# Reading a charged helical surface: an antibody Fv against a YdhG-like domain

## The site and its chemical problem

The target is a YdhG-like domain-containing protein from Alphaproteobacteria, and the binder is an antibody Fv. The site is built mainly from helices and mixes acidic side chains, a few arginines and small greasy patches. A binder must therefore pair charges of both signs while still covering nonpolar surface. Every structure and outcome here comes from a prediction model that scores the interface; nothing has been measured.

Mutations are tried one trial after another, each on the best design so far, called the working design. Residues are numbered sequentially along each chain, not by an antibody scheme.

Target sequence: MGKSQTVEEFLSALSHRRIDDIRALRRILLGVDPGVSERIKWNAPSFCWAGDDRITMRLHPGDRLELILHRGVKTKDASTFRFVDPTGRIEWAAPDRGVVRINDPEADIEELVALAKAWFAATA

Starting design, heavy chain then light chain: VH: EVKLLESGGGLVQPGGSQKLSCAASGFPFDLYRMSWVRQAPGKGLEWIGEIRATSGSTNYTPSLKDKFIISRDNAKNTLYLQMSKVRSEDTALYYCARMRGNYVDYWGQGTTLTVSS VL: DIVMTQAAFSNPVTLGTSASISCRSSKSLLSSDGKYALYWYLQKPGQSPQLLIYQASKRNSGVPDRFSSSGSGTDFTLRISRVEAEDVGVYYCAQGLEGPLTFGGGTKLEIK

Modelled complex:
């Protein structure tokens, strides 16, 4: 059985109009903390903290570039989960699952770092 | 604090080549888009071009495209401007600039290129 | 290219009074995200430019609140209340909607 596809292998094969933005966003998210790791999940780059996926890109259809903020694949009780959004940019799909649309990651570096740090901390 | 320090200016003969450098510190250089802007003596500001942080993709003011090459070395936190076939109208103060998306948010102090006949 | 137009000089002002500097673009600077890609810079004598206003109305960190900016579409105004001697210099507007980035010709603030 072959080895799982790396994020770099995935990106190198990806046909996406916003590939330069995707690579910039990946670099920003990896730089948030040395403990952040990456893998492919849901057919997209995913950033893991404290043993599970927490922030996963959504790249389809078309030229979509979004971050999905979530608590991993296993359903968790969200009835008491609370998160104070430091950016005001999260569009909530559930109390513990949000979507952030990315227009230009190189315009929002400090904001994106702050958001990712807060989300990783809240979901640790 | 953000610090941008240009070097490599000086006197250059018409038709010659020159390479300018900009040493960056105080911010994660490898995450930021960078640009060069110049200012001829007594004149306004002219954007030369930009370079993306990760991909290294460049965009230039169209009239300057074939004259300038912008490059960067993220391991050394350094931005470069390579100039070729310089002419007297290239005499200017050259600024290193940090971009925040589509605008400059920090400027270096500049380095002067003088093209002598 | 988007052309940015400024008068070369402001009307002279007395210290402590208000000044206004106008900027006009050759097309609307409204971006698809609903924000204006209009920026203001000050270049004090002998210094490099510094950012004053971004996205047409937001002050950069450390910029005094006596600086404000308004406008929409193609017409923008920088206003300086209570002008101080340190405000002397050349004010540039710039657009970031479309490459190449372009600057106005600059407006020199004059004190009576």
């Amino acid at each position: 059985m072959g080895k799982s596809q790396t994020v770099e292998e995935f990106l190198s094969a990806l046909s996406h109009r916003r590939i330069d933005d995707i690579r910039a966003l990946r670099r920003i998210l990896l730089g948030v903390d040395p403990g952040v790791s990456e893998r492919i999940k849901w057919n997209a780059p995913s950033f893991c903290w404290a043993g599970d996926d927490r922030i996963t890109m959504r790249l389809h259809p078309g030229d979509r570039l979004e971050l999905i903020l979530h608590r991993g694949v296993k359903t968790k009780d969200a009835s008491t989960f609370r998160f104070v959004d430091p950016t005001g940019r999260i569009e909530w799909a559930a109390p513990d699952r949000g979507v952030v649309r990315i227009n230009d990651p190189e315009a929002d570096i400090e904001e994106l770092v702050a958001l990712a740090k807060a989300w990783f901390a809240a979901t640790a | 604090e953000v610090k941008l320090l240009e070097s490599g200016g000086g006197l250059v003969q018409p038709g010659g080549s020159q390479k300018l450098s900009c040493a960056a510190s105080g911010f994660p250089f490898d995450l930021y888009r960078m640009s060069w802007v110049r200012q001829a003596p007594g004149k306004g500001l002219e954007w030369i071009g930009e370079i993306r942080a990760t991909s290294g993709s460049t965009n230039y003011t169209p009239s300057l495209k074939d004259k300038f090459i912008i490059s960067r070395d993220n391991a050394k936190n350094t931005l470069y401007l390579q100039m070729s076939k310089v002419r007297s109208e290239d005499t200017a103060l050259y600024y290193c600039a940090r971009m925040r998306g589509n605008y400059v948010d920090y400027w270096g102090q500049g380095t002067t290129l003088t093209v002598s006949s | 290219d988007i052309v940015m137009t400024q008068a070369a000089f402001s009307n002279p002002v007395t210290l402590g009074t208000s000044a206004s500097i106008s900027c006009r673009s050759s097309k609307s600077l409204l971006s698809s995200d609903g924000k204006y890609a209009l920026y203001w810079y000050l270049q004090k004598p002998g210094q490099s430019p510094q950012l004053l206003i971004y996205q047409a109305s937001k002050r950069n960190s450390g910029v005094p609140d006596r600086f404000s900016s308004s406008g929409s579409g193609t017409d923008f105004t920088l206003r300086i209340s209570r002008v101080e001697a340190e405000d002397v210099g050349v004010y540039y507007c710039a657009q970031g909607l479309e490459g190449p980035l372009t600057f106005g010709g600059g407006t020199k603030l004059e004190i009576k």

In the starting model, heavy-chain Arg33 and Arg52 form salt bridges with target Glu106, and also reach target Asp104 and Asp21 respectively. Heavy-chain Asp30 pairs with target Arg27, while heavy-chain Leu31 and Tyr32 cover target Ile109.

## The first two heavy-chain loops

Trial 1 combines three heavy-chain mutations, Tyr32→Trp/Arg33→Ile/Arg52→His, and is predicted to bind far more weakly than the starting design, which remains the working design. Tyr32 had covered target Ile109, and the two arginines had held the acidic residues. The model finds no reliable placement for the variant, so its new contacts cannot be read. Losing the positive charge of Arg33 probably hurts beside target Asp104 and Glu106, but the three changes cannot be separated.

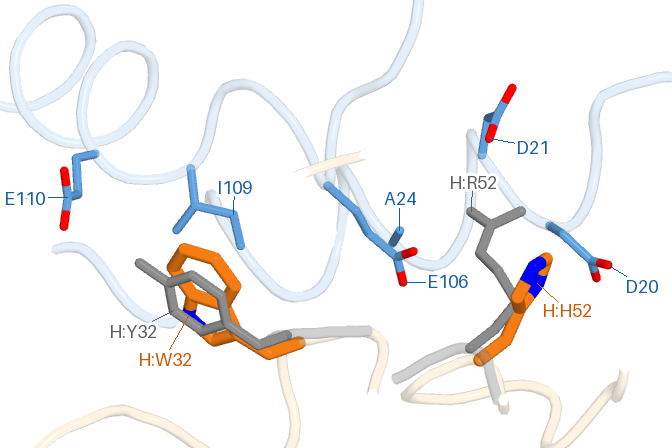
Heavy-chain Arg52→His and Tyr32→Trp laid onto the earlier pose, old side chains gray, new ones orange, and target residues including Asp21, Glu106 and Ile109 blue. These views use one predicted model apiece and draw its polar contacts as dashes; only those that persist from model to model count as bonds in the text.

Trial 2 makes one mutation, heavy-chain Leu31→Tyr, which is predicted to be tolerated: it ranks level with the working design and is not carried forward. Both side chains pack against target Arg27, Ile28 and Ile109. Tyrosine is aromatic yet still largely nonpolar, which plausibly lets it stand in for leucine here.

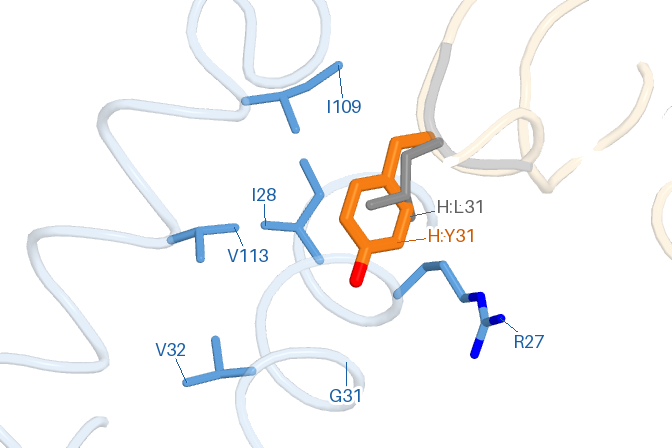
Heavy-chain Leu31→Tyr, with target Arg27, Ile28 and Ile109 among the residues drawn.

Trial 3 pairs heavy-chain Arg33→Ser/Thr54→Ala. It ranks lower than the working design, which stays in place. Arg33 gives up its salt bridges to target Asp104 and Glu106, and Ser33 offers only a hydrogen bond to Glu106. Position 54 trades packing on target Arg23 for a backbone hydrogen bond to Glu106. Heavy-chain Arg52 also switches its pairing from target Asp21 to Asp104. The likeliest cost is the lost charge at position 33, though the pair does not isolate it.

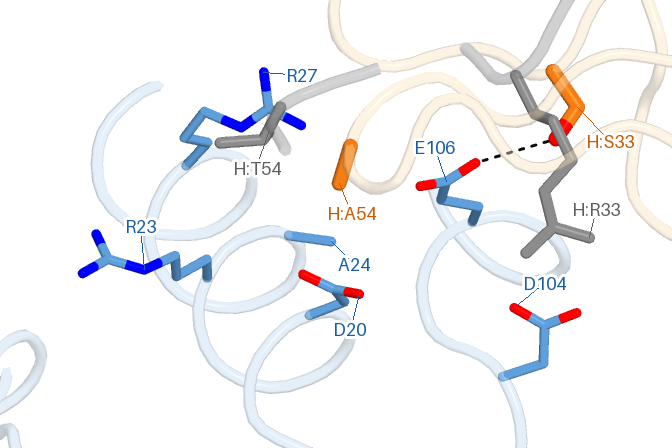
Heavy-chain Thr54→Ala and Arg33→Ser, with target Arg23, Asp104 and Glu106 among the residues drawn.

## The light-chain edge, Ile109 and Ala107

Trial 4 turns to the light chain with Asp33→Glu, and predicted binding is essentially unchanged, so the working design stands. Asp33 sits close to target Asn103 without a firm contact; Glu33 hydrogen-bonds to it and packs against it. The longer side chain presumably explains the extra reach, but one added contact at the rim does not register in the ranking.

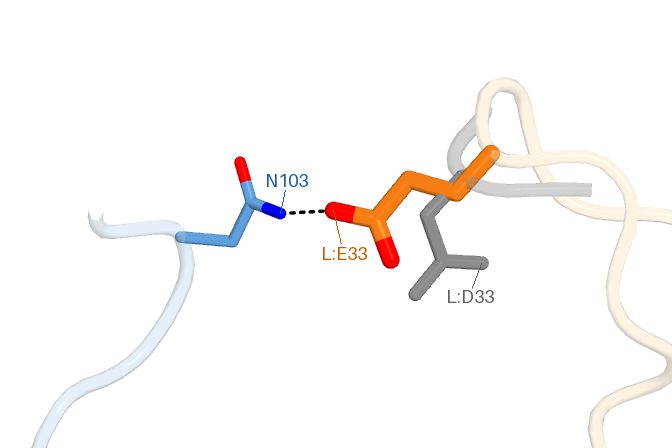
Light-chain Asp33→Glu beside target Asn103.

Trial 5 tests heavy-chain Tyr32→His, which is predicted to diminish binding and is set aside. His32 still packs on target Ile109, as Tyr32 did. Nearby, heavy-chain Arg100 exchanges its salt bridge with target Glu110 for a hydrogen bond to the backbone of target Ala107. Histidine's smaller, more polar ring is probably a poorer cover for isoleucine.

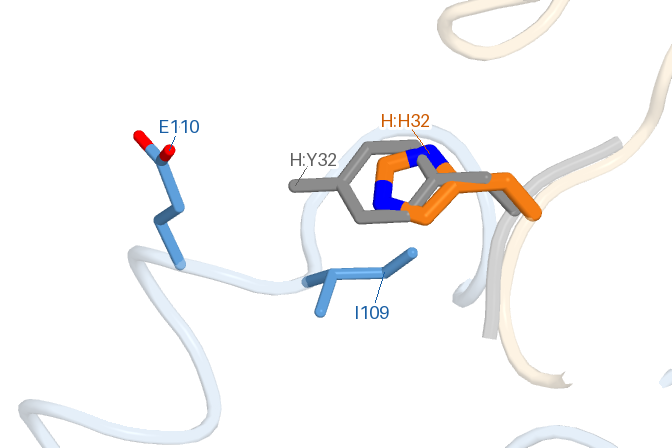
Heavy-chain Tyr32→His, with target Ile109 and Glu110.

Trial 6 joins heavy-chain Arg100→Lys with light-chain Asp33→Glu. The pair is predicted to bind more tightly and becomes the working design. Lys100 keeps the packing on target Ala107 but not the salt bridge Arg100 made with target Glu110, while light-chain Glu33 again engages target Asn103. Since Glu33 alone made no difference in trial 4, the gain seems to need Lys100, by itself or in combination. The contacts do not show why.

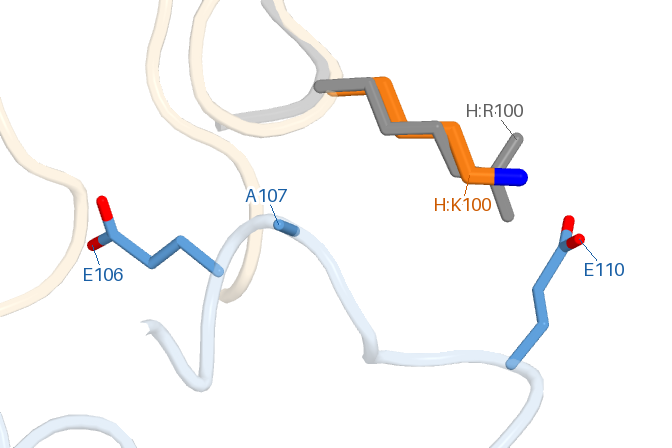
Heavy-chain Arg100→Lys, with target Glu106, Ala107 and Glu110.

## The tip of the second heavy-chain loop and its neighbors

Trial 7 changes heavy-chain Ala53→Gly, a mutation predicted to be advantageous, and the result is the new working design. Ala53 used its backbone to hydrogen-bond with target Arg27 and Glu106; Gly53 keeps only the bond to Glu106. Heavy-chain Asp30 also loses a backbone hydrogen bond to Arg27. On contacts alone this looks like a loss, so the improvement remains unexplained.

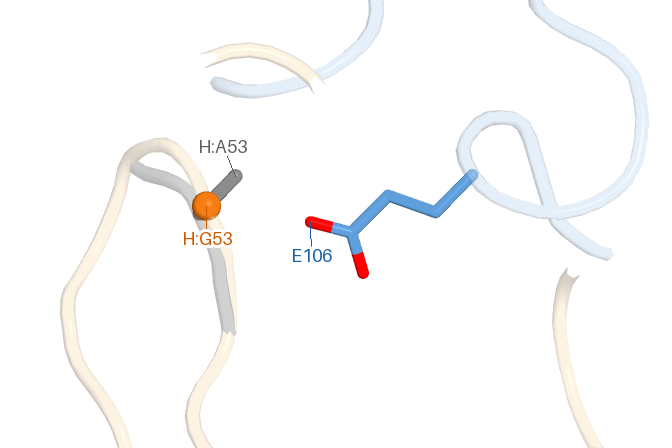
Heavy-chain Ala53→Gly beside target Glu106.

Trial 8 brings together heavy-chain Thr54→Ile/Gly101→Asn and is predicted to be severely damaging, leaving the working design as it was. Thr54 packs on target Arg23 and Arg27, whereas Ile54 moves to target Ala24 and Glu106. Gly101 lies close to target Asp104, Glu106 and Ala107; Asn101 makes a backbone-to-backbone hydrogen bond with Ala107. Meanwhile heavy-chain Arg33 loses its salt bridge with Glu106 and Leu31 its packing on Ile109. Added bulk at position 101 may disturb this close contact, but either mutation could be responsible.

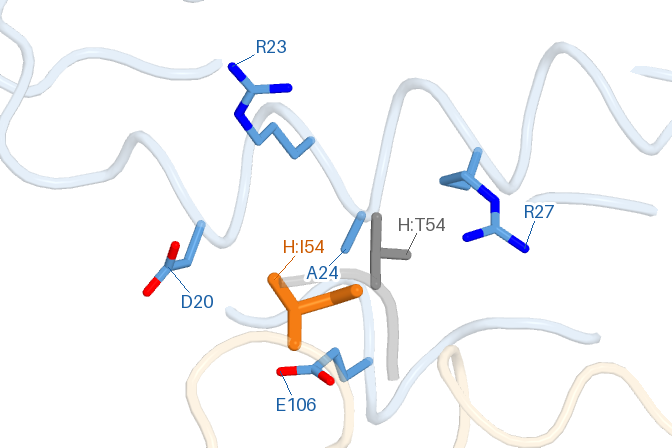
Heavy-chain Thr54→Ile, with target Arg23, Ala24, Arg27 and Glu106 among the residues drawn.

Trial 9 installs heavy-chain Arg33→Trp/Ser55→Lys/Gly101→Asn, and it ranks far lower than the working design, which is kept. Before the change, Arg33 bridges target Asp104 and Glu106, Ser55 hydrogen-bonds to and packs on target Asp20, and Gly101 sits close to the target. The variant has no dependable pose to compare. Tryptophan cannot replace arginine's charge, which is a plausible part of the problem, but the blame cannot be divided among the three.

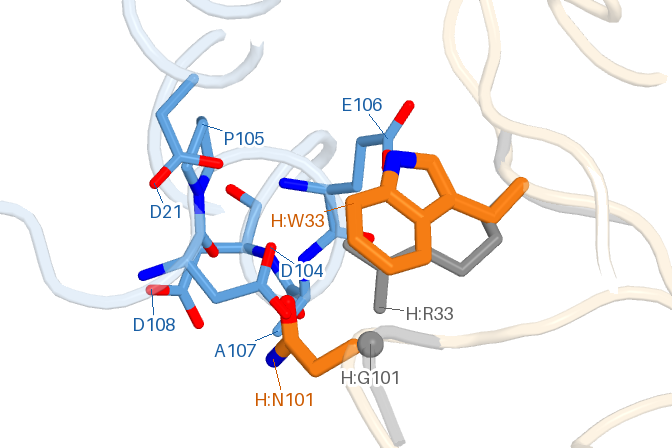
Heavy-chain Gly101→Asn and Arg33→Trp laid onto the earlier pose, with target Asp104, Glu106 and Ala107 among the residues drawn.

Trial 10 alters heavy-chain Asp30→Asn/Ser55→Asp/Ser57→Glu. Predicted binding drops sharply, and the working design is retained. Asp30 had paired with target Arg27, and both serines had hydrogen-bonded to target Asp20. No trustworthy arrangement emerges for the variant. Two new negative charges facing Asp20 would be expected to repel it, although the loss of Asp30's charge may also matter.

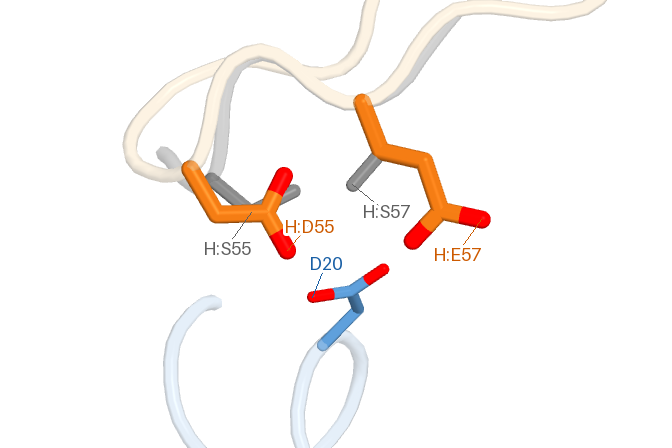
Heavy-chain Ser55→Asp and Ser57→Glu laid onto the earlier pose beside target Asp20.

Trial 11 introduces heavy-chain Thr54→Val/Met99→Lys with light-chain Leu97→Arg. Together they are predicted to boost binding, and they are carried forward. Val54 keeps Thr54's packing on target Arg23 and Arg27 and adds target Ala24. Position 99 stays near target Glu106 without a firm contact, and light-chain position 97 has no steady contact before or after. Valine's less polar side chain may suit Ala24, but the trial does not isolate its share.

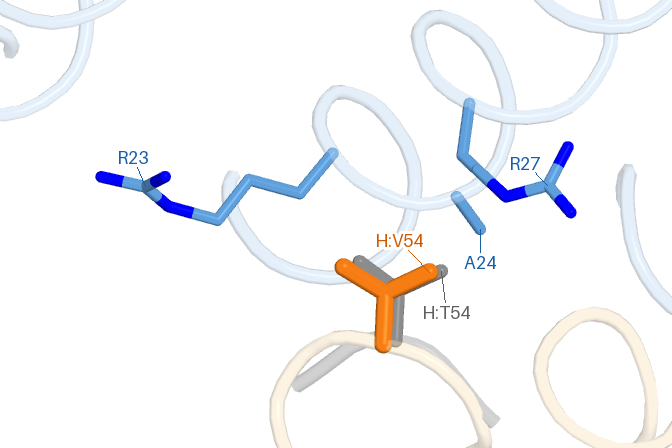
Heavy-chain Thr54→Val, with target Arg23, Ala24 and Arg27.

## The third-loop glycine and the loops around it

Trial 12 makes the single heavy-chain mutation Gly101→Phe, which is predicted to be strongly damaging and is not kept. Gly101 rests close to target Asp104, Glu106 and Ala107. Phe101 does gain packing on Asp104 and Ala107, but light-chain Glu33 loses its packing on target Asn103. A large side chain probably does not fit where glycine sits so near the target.

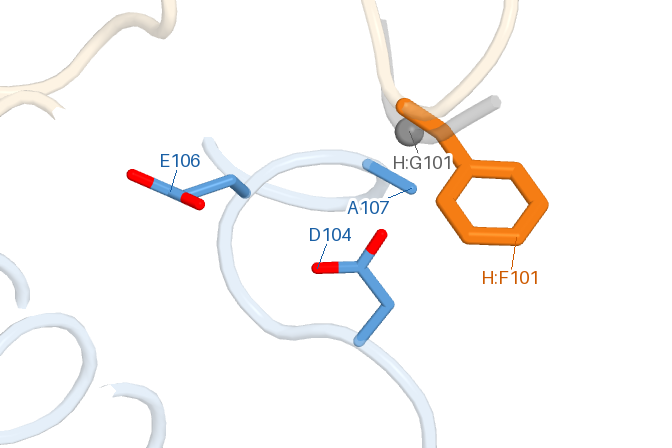
Heavy-chain Gly101→Phe, with target Asp104, Glu106 and Ala107.

Trial 13 mixes heavy-chain Leu31→Phe/Arg33→Asn/Gly101→Glu and is predicted to bind far more weakly; the working design does not change. The whole pose shifts. Phe31 packs on target Ile109 and Val113, giving up Arg27 and Ile28. Asn33 hydrogen-bonds to the backbone of target Glu106 in place of Arg33's salt bridges, and Glu101 lands near target Asp108, a like charge. Heavy-chain Asp30 also loses its salt bridge with target Arg27. Unfavorable charge changes at 33 and 101 offer a reasonable explanation, without settling which mutation matters most.

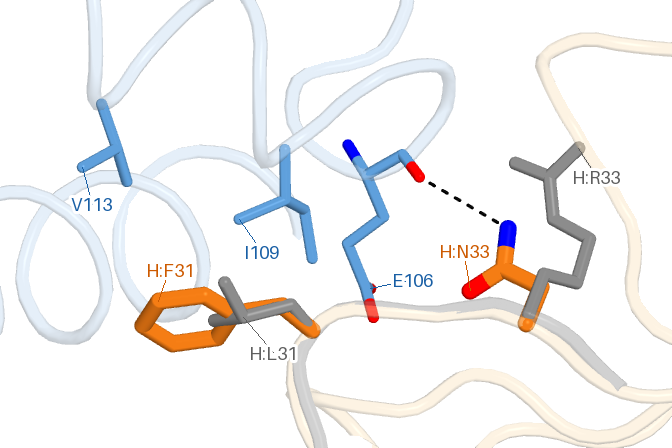
Heavy-chain Leu31→Phe and Arg33→Asn, the old binder laid onto the new pose, with target Glu106, Ile109 and Val113.

Trial 14 replaces heavy-chain Ser55→Tyr, and the variant ranks far below the working design, which stays. Ser55 hydrogen-bonds to and packs on target Asp20. Tyr55 does both with target Arg23 instead, abandoning Asp20. The much larger side chain is probably too bulky for serine's place.

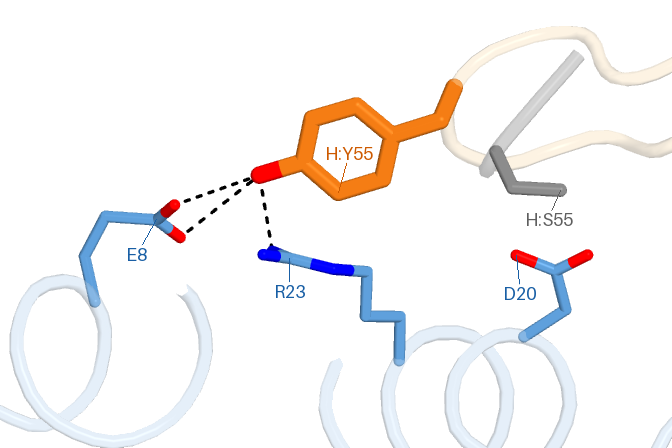
Heavy-chain Ser55→Tyr, with target Glu8, Asp20 and Arg23.

Trial 15 returns to heavy-chain Leu31→Tyr, now on the updated working design, and this time it is predicted to bind more tightly and is carried forward. Tyr31 again packs on the same target residues as Leu31: Arg27, Ile28 and Ile109. Heavy-chain Asp30 adds packing on Arg27 to its salt bridge. The altered surroundings presumably make the difference from trial 2, but the contacts do not identify which earlier change is responsible.

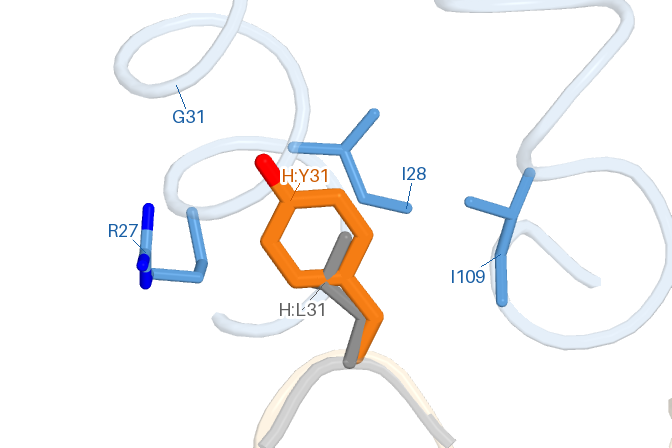
Heavy-chain Leu31→Tyr, with target Arg27, Ile28 and Ile109 among the residues drawn.

## The finished design

The design from trial 15 is the overall best, and it is predicted to bind far more tightly than the starting design. It carries heavy-chain Leu31→Tyr/Ala53→Gly/Thr54→Val/Met99→Lys/Arg100→Lys and light-chain Asp33→Glu/Leu97→Arg.

Final design, heavy chain then light chain: VH: EVKLLESGGGLVQPGGSQKLSCAASGFPFDYYRMSWVRQAPGKGLEWIGEIRGVSGSTNYTPSLKDKFIISRDNAKNTLYLQMSKVRSEDTALYYCARKKGNYVDYWGQGTTLTVSS VL: DIVMTQAAFSNPVTLGTSASISCRSSKSLLSSEGKYALYWYLQKPGQSPQLLIYQASKRNSGVPDRFSSSGSGTDFTLRISRVEAEDVGVYYCAQGREGPLTFGGGTKLEIK

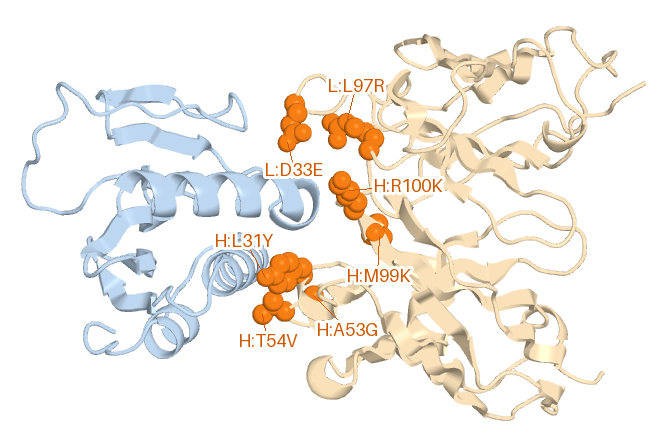
The whole final complex, with the target pale blue, the binder pale orange, and side chains that differ from the start shown as orange spheres.

## What this target wants from a binder

The predictions favor a heavy chain that matches charge to charge. Arg33 faces target Asp104 and Glu106, and all four replacements tried there rank lower, though always alongside other mutations. Arg52, near target Asp20, Asp21 and Glu106, and Asp30, opposite target Arg27, look worth keeping on similar but thinner evidence.

Around target Ile109, aromatic cover is favored: Tyr32 outranks histidine in a direct test, and Tyr31 helps in the later design after being neutral in the first. At position 54, valine belongs to an improved combination, while alanine and isoleucine appear only in weaker ones.

Small residues matter where the chains come close. Gly101 should stay: phenylalanine alone is strongly damaging, and asparagine and glutamate appear only in combinations that fare badly. Ser55 suits target Asp20; tyrosine alone is strongly damaging, and aspartate and lysine fail in company. Gly53 is favored over alanine, for reasons the contacts leave open.

Lys100 beside target Ala107 and light-chain Glu33 beside target Asn103 work well together. What the predictions advise against is bulk at positions 55 and 101, loss of positive charge at 33 and, more tentatively, new negative charge facing target Asp20.